User: What is the target, and where does the binder sit on it?

Model: The target is NusB, a bacterial transcription antitermination protein, here from Fodinicurvataceae. The site is a patch of helices and neighbouring loops, which a 71-residue minibinder meets with its first and third helices. The structures and binding effects described here all come from prediction, not measurement.

User: The target sequence is MAEPAKHKDRKPRPGGGKRRAARLAAVQALYQIEIAGIDPDAVVLEFLQHRVNEEIDGHALGELDQALFAELVREVHARRGELDDMLSAVVDEAWSVERLDTLLRVLLRAGLYELAYKFEVPARAAIAEYVGIAHDFFFGKEPAMANGMLDRLARSLREEEFAE

The starting binder is MSKEEAAREAVELLEEALRNGGNLSPELKERIVELLRKLPEEDVMKIFKIVKMATPEGYKIVREIVEELRK

Modelled complex:
Amino acid sequence: MAEPAKHKDRKPRPGGGKRRAARLAAVQALYQIEIAGIDPDAVVLEFLQHRVNEEIDGHALGELDQALFAELVREVHARRGELDDMLSAVVDEAWSVERLDTLLRVLLRAGLYELAYKFEVPARAAIAEYVGIAHDFFFGKEPAMANGMLDRLARSLREEEFAE
Amino acid sequence: MSKEEAAREAVELLEEALRNGGNLSPELKERIVELLRKLPEEDVMKIFKIVKMATPEGYKIVREIVEELRK
Repeated sequence: MAEPAKHKDRKPRPGGGKRRAARLAAVQALYQIEIAGIDPDAVVLEFLQHRVNEEIDGHALGELDQALFAELVREVHARRGELDDMLSAVVDEAWSVERLDTLLRVLLRAGLYELAYKFEVPARAAIAEYVGIAHDFFFGKEPAMANGMLDRLARSLREEEFAE
Repeated sequence: MSKEEAAREAVELLEEALRNGGNLSPELKERIVELLRKLPEEDVMKIFKIVKMATPEGYKIVREIVEELRK
């Protein structure tokens, strides 16, 4: 009797910690771009050169997925207008994207980018990663707001993953 | 003013200083310190974490604010 595995482990593939570190680093870099107005390519280079030995979420920077990091920083920044338009569609009526905390806004852009463009990442996994980052920096309603906004967008962008 | 409102305003003012090359006028510094004194230490430390990750000038800003908080 060969019993098929009842359920494969749904944990991230090997290298999941490197991808988590890349996401955290990308959010930090996007925040720096938003505050300082620096070119995304320059920030990516500086980040990799200056912060290679800093820990991010329990990992040294040198252990991050550098390709994912660079993609997130460059593409999320380049598409920020499109991403903000999509966020505006789900932001609560009492808010606007422009009124969101700067860090929360860039975090949401990155999460939404993955939902819209990186279909190899399950929607719920991407949401969980970015909500987790929000918990690292916020002490109020921001993580729950991020979860609600990204979940609503995911249900529109990834209908088959949420079909019954 | 709620603690949440004070924290939000403090971050906004700190970001303004970061955009201005890390310069804190005496008036801006006084207002930031006033707001931070309304917050638990835990919340203040998270705000400093955000400021320090933005630019190298963030460390200078945090040092100046800490010095003022100690008065």

The first design changes the binder's aspartate 43 to histidine and methionine 53 to tryptophan. Does it lose affinity?

Model: No, it is predicted to gain affinity. Both positions lie in helix 3. Asp43 has no steady target contact, whereas His43 packs against the target's Phe139. Met53 touches the target's Gln28, Tyr31, Leu103 and Phe137. Trp53 gives up Tyr31 but keeps the others, reaches Leu24 and Val27, and hydrogen-bonds to Gln28 and, through the backbone, Gln32. Its broad ring plausibly fills this largely hydrophobic pocket better, though the two edits cannot be credited separately. Both carry forward in the best design so far.

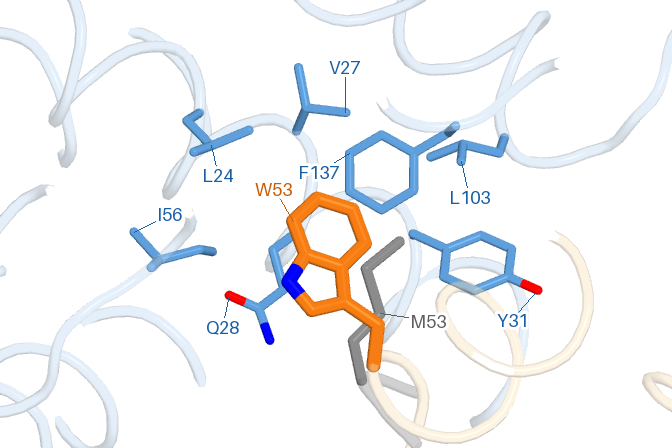
Methionine 53 to tryptophan, with the old side chain gray, the new one orange, and target residues including Leu24, Val27, Gln28 and Phe137 blue. Throughout, dashed lines are the polar contacts of just the one model drawn; the text goes by what most predictions agree on, which may be fewer bonds.

User: How would you characterise the effect of leucine 36 to methionine?

Model: Neutral: predicted binding is about the same. Neither side chain at this helix 2 position makes steady contact with the target, so the swap likely leaves the interface alone. Leu36 stays.

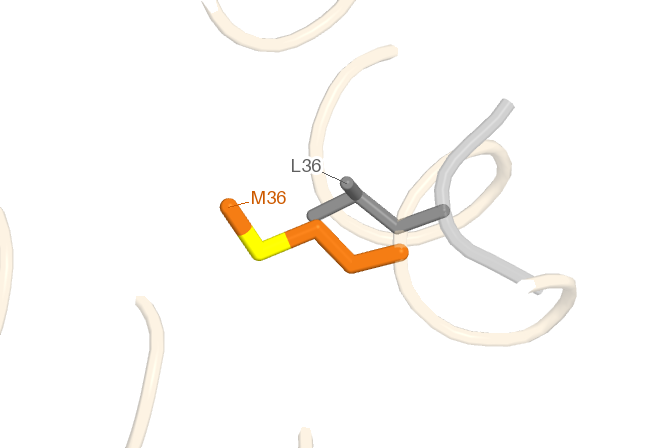
Leucine 36 to methionine, with no target residue near enough to draw.

User: Say we change lysine 49 to isoleucine. Gain, loss, or no real change?

Model: A predicted loss. Lys49, in helix 3, lies against the target's Phe137, which Ile49 only grazes. The binder's Lys46 also loses a hydrogen bond to the backbone of the target's His135. Lysine's long chain may reach the ring where a shorter, branched one cannot, so added hydrophobicity is not enough. Lys49 stays.

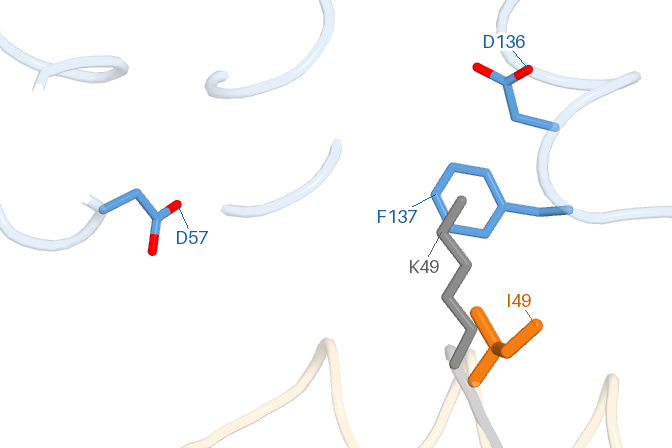
Lysine 49 to isoleucine, near the target's Asp136 and Phe137.

User: Does a design with arginine 19 to lysine and leucine 36 to methionine lose affinity?

Model: No, predicted affinity is roughly preserved. In helix 1, Lys19 rests on the target's Ile35 just as Arg19 does, and both offer a long carbon chain with a positive tip. Met36 again has no steady contact. Neither edit is kept.

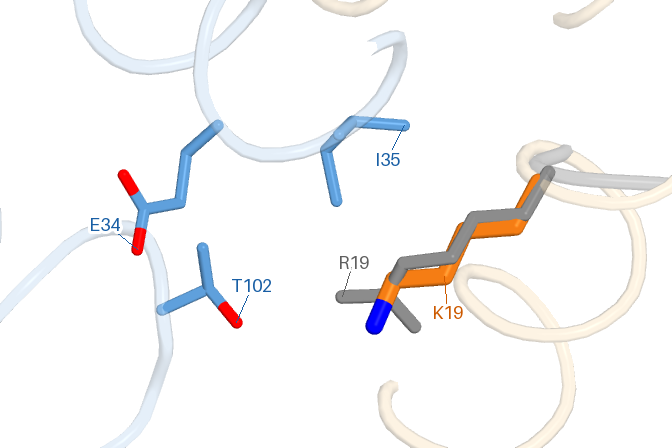
Arginine 19 to lysine, beside the target's Glu34, Ile35 and Thr102.

User: What is the effect of lysine 49 to aspartate?

Model: Unfavourable: binding is predicted to suffer. Lys49 packs against the target's Phe137, while Asp49 holds no steady contact. As with isoleucine, lost reach is a likely cause, and a carboxylate is also a poor partner for an aromatic face. The edit is dropped.

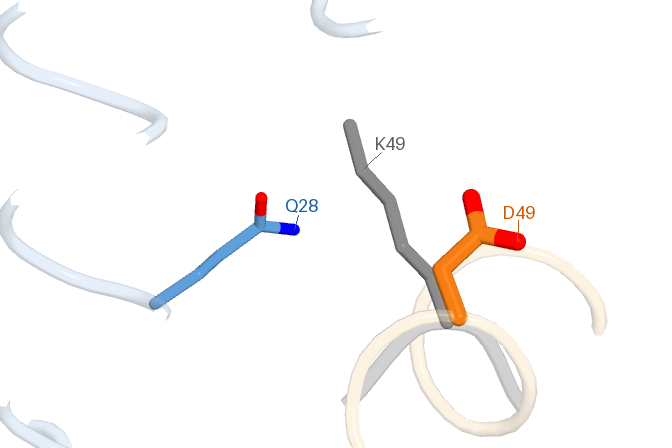
Lysine 49 to aspartate, with the old binder laid onto the new pose and the target's Gln28 drawn.

User: Suppose we change glutamate 42 to alanine. Gain, loss, or neither?

Model: No real change is predicted. Glu42, in helix 3, touches the target's Phe139, and so does Ala42. The contact seems to need only the part of the residue nearest the backbone, with little help from the charge. Glu42 stays.

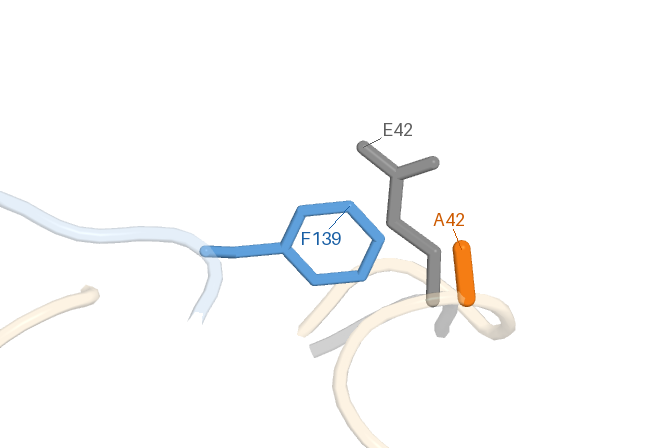
Glutamate 42 to alanine, next to the target's Phe139.

User: Does threonine 55 to glycine cost affinity?

Model: No, affinity is predicted to rise. Thr55, in the loop after helix 3, has no steady target contact, and Gly55 only brushes the target's Gln32. Elsewhere, the binder's Trp53 picks up packing on the target's Tyr31, while the binder's Glu15 loses its packing on that ring. Glycine allows backbone angles that threonine resists, which may help the end of the helix settle. Gly55 joins the best design so far.

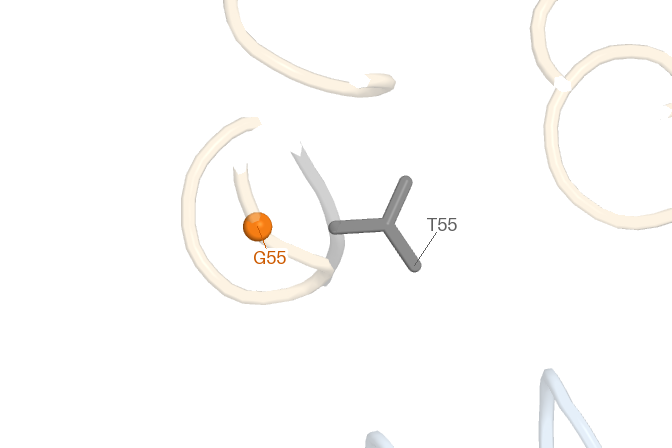
Threonine 55 to glycine, with no target residue within drawing range.

User: Characterise lysine 49 to glutamine together with isoleucine 50 to alanine.

Model: Strongly unfavourable: predicted binding is far worse. Gln49 still lies against the target's Phe137, as Lys49 does. Ile50, however, packs among the target's Tyr31, Leu103 and Phe137, and Ala50 hardly reaches any of them. A gap in this hydrophobic cluster is the likelier cause, although the pairing leaves glutamine's share unknown. Both edits are dropped.

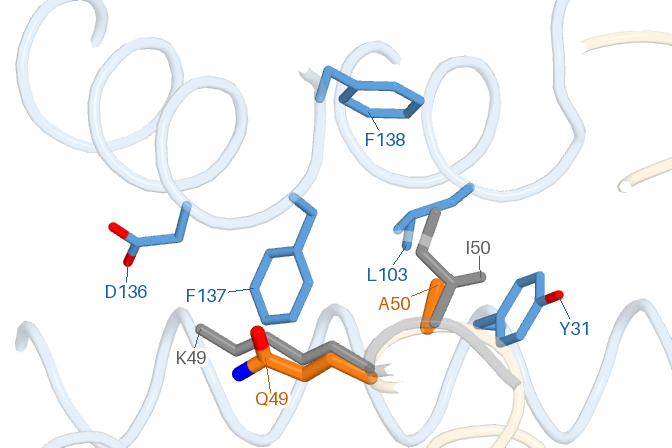
Isoleucine 50 to alanine and lysine 49 to glutamine, with the target's Tyr31, Leu103, Phe137 and Phe138.

User: Say we put in tryptophan 53 to threonine. Which way does binding go?

Model: It is predicted to weaken. Thr53 keeps the target's Gln28 and Tyr31 and the backbone hydrogen bond to Gln32, but loses Leu24, Val27, Leu103, Phe137 and the backbone bond to Gln28. The binder's Arg8 gains a hydrogen bond to the backbone of the target's Arg99, and the binder's Glu15 packs on Tyr31 again. These apparently cannot make up for leaving so much of the pocket empty. Trp53 stays.

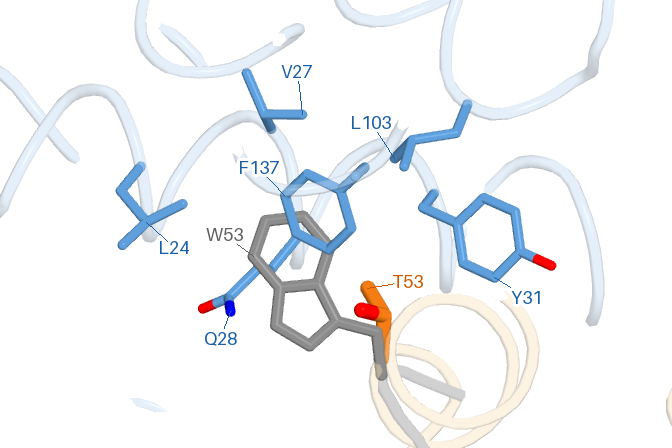
Tryptophan 53 to threonine, among the target's Leu24, Val27, Gln28, Tyr31, Leu103 and Phe137.

User: Is affinity lost with glutamate 12 to arginine?

Model: No, the prediction is a gain. Neither residue at this helix 1 position touches the target steadily, so the contacts do not explain it. Reversing the charge might alter longer-range electrostatics, but that is a guess. Arg12 becomes part of the best design so far.

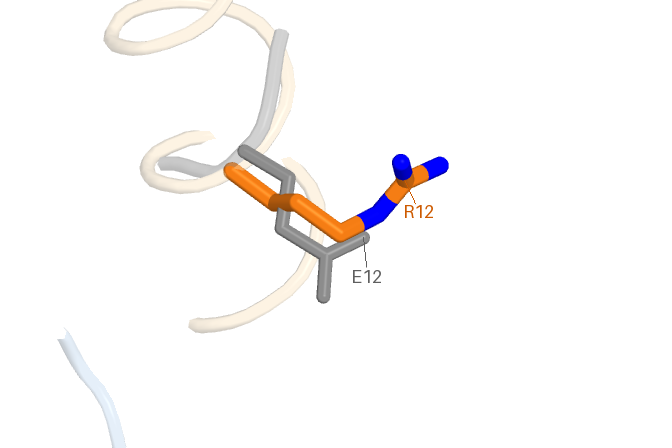
Glutamate 12 to arginine, with no target residue close enough to show.

User: What effect do lysine 49 to proline and tryptophan 53 to arginine have together?

Model: A very unfavourable one: predicted binding is far worse, and the binder has no reliable placement on the target. Before the edits, Lys49 lies on the target's Phe137 and Trp53 fills the pocket beside it. Proline tends to break a helix, and arginine would bring a charge into largely hydrophobic surroundings. Either could be responsible, and neither is kept.

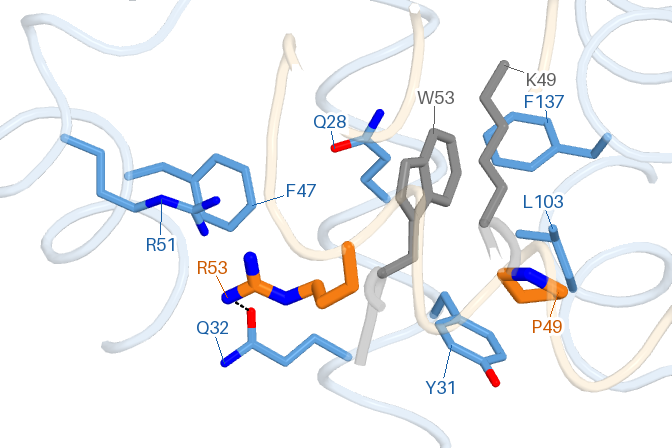
Tryptophan 53 to arginine and lysine 49 to proline, with target residues including Gln28, Tyr31, Leu103 and Phe137.

User: Say we change alanine 54 to leucine. Gain, loss, or no real change?

Model: A loss, by prediction. Ala54, at the end of helix 3, only lightly touches the target's Tyr31 and Gln32, whereas Leu54 packs against both and against Ile35. The added contact does not explain the decline, though the larger side chain may crowd a spot where the two proteins need to sit close. Ala54 stays.

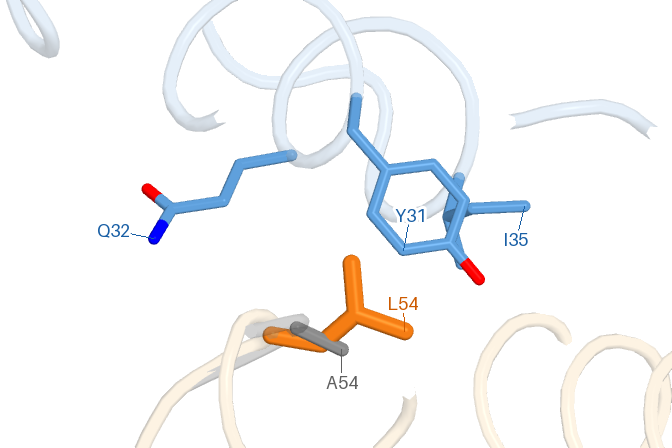
Alanine 54 to leucine, against the target's Tyr31, Gln32 and Ile35.

User: Does arginine 19 to lysine, on its own, lose affinity?

Model: No, computed affinity is about the same. Both side chains pack on the target's Ile35, which suggests that this contact does not depend on arginine's particular tip. The best design so far keeps Arg19.

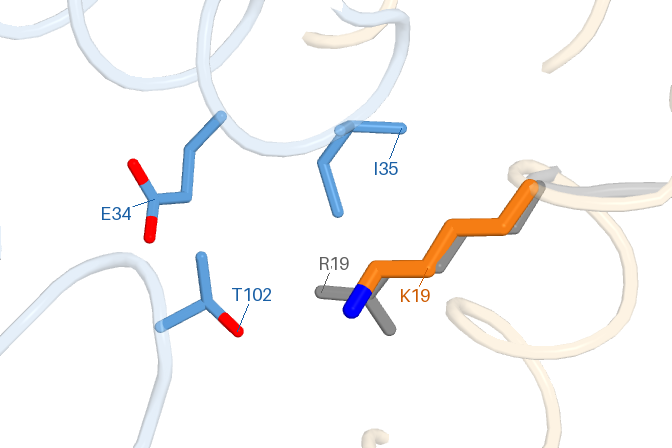
Arginine 19 to lysine, with the target's Glu34, Ile35 and Thr102.

User: How would you describe the effect of glutamate 15 to isoleucine?

Model: Strongly unfavourable: predicted binding suffers greatly. Glu15, in helix 1, hydrogen-bonds to the target's Tyr31 and Thr102 and packs on Tyr31 and Ile35. Ile15 keeps the packing but cannot form those bonds. Around Tyr31, the binder's Ile50 trades packing for a backbone hydrogen bond, and its Ala54 packs more closely. Leaving the two target hydroxyls without their carboxylate partner is the likely cost. Glu15 stays.

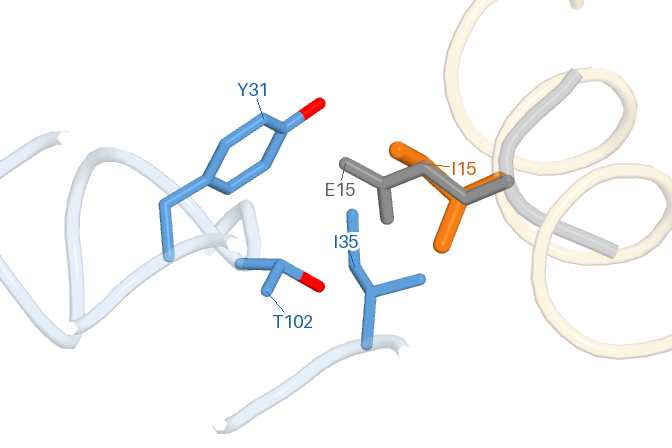
Glutamate 15 to isoleucine, facing the target's Tyr31, Ile35 and Thr102.

User: And serine 25 to aspartate: gain, loss, or neither?

Model: No real change is expected. This loop position has no steady target contact with either residue, so the added charge probably just faces solvent. Ser25 stays.

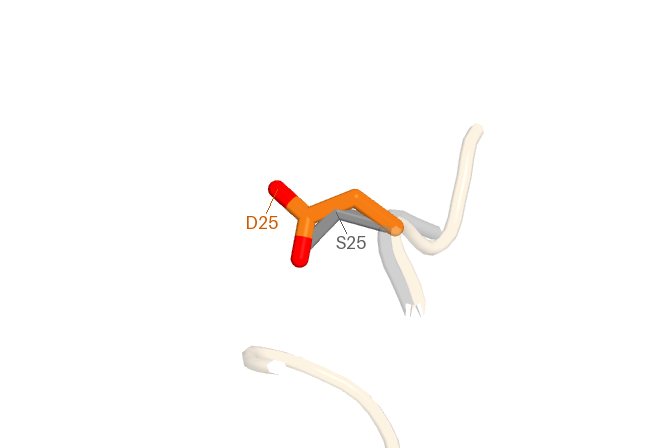
Serine 25 to aspartate, with no target residue near enough to appear.

User: Does the design with glutamate 15 to aspartate and leucine 18 to arginine lose affinity?

Model: Yes, the predicted loss is large, and no dependable bound arrangement emerges. Aspartate keeps Glu15's charge but is one carbon shorter, so it may fall short of the target's Tyr31 and Thr102. Leu18 only skims the target's Tyr31 and Ile35, and arginine would put a bulky, charged group beside them. The two effects cannot be separated, and both edits are dropped.

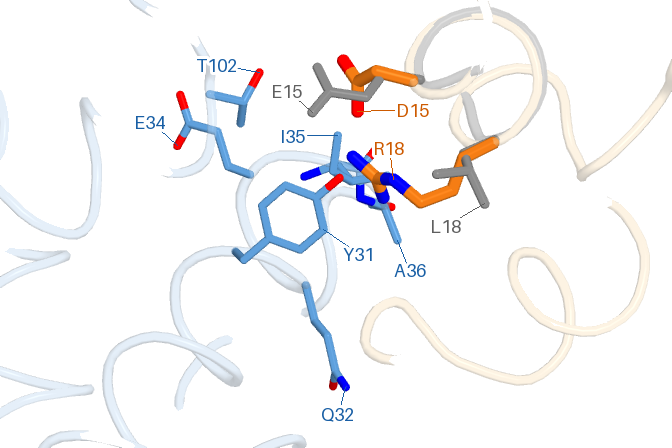
Glutamate 15 to aspartate and leucine 18 to arginine, laid onto the earlier design's pose, with target residues including Tyr31, Ile35 and Thr102.

User: Which design comes out best overall?

Model: The one combining glutamate 12 to arginine, aspartate 43 to histidine, methionine 53 to tryptophan and threonine 55 to glycine. It is predicted to bind far better than the starting binder, with a confidently modelled interface.

Its sequence is MSKEEAAREAVRLLEEALRNGGNLSPELKERIVELLRKLPEEHVMKIFKIVKWAGPEGYKIVREIVEELRK

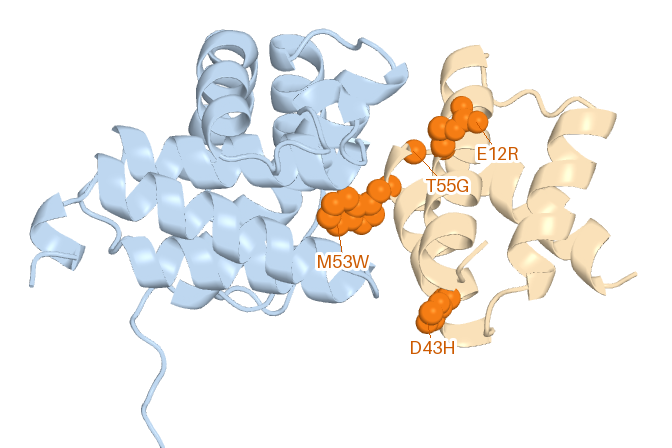
The whole final complex, with the target pale blue, the binder pale orange, and side chains that differ from the start as orange spheres.

User: What does this target want from a binder?

Model: The predictions favor a large aromatic side chain at binder position 53, filling the pocket formed by the target's Leu24, Val27, Gln28, Tyr31, Leu103 and Phe137. Beside it, they appear to favor a substantial hydrophobic residue such as Ile50, and a long side chain such as Lys49 to reach the target's Phe137. On helix 1, they favor glutamate at 15, hydrogen-bonded to the target's Tyr31 and Thr102.

Around that core, the binder's His43 meets the target's Phe139, though its separate benefit is unknown, and either arginine or lysine at 19 covers the target's Ile35. The predictions also prefer a small residue at 54, glycine at 55 and arginine at 12, for less certain reasons. Binder positions 25, 36 and 42 tolerate the edits tried.

They argue against shrinking 53, putting isoleucine or aspartate at 49, removing the hydrogen bonds at 15, or adding bulk at 54. Paired edits also caution against shrinking 50, shortening 15, placing proline in helix 3, or putting arginine at 18 or 53.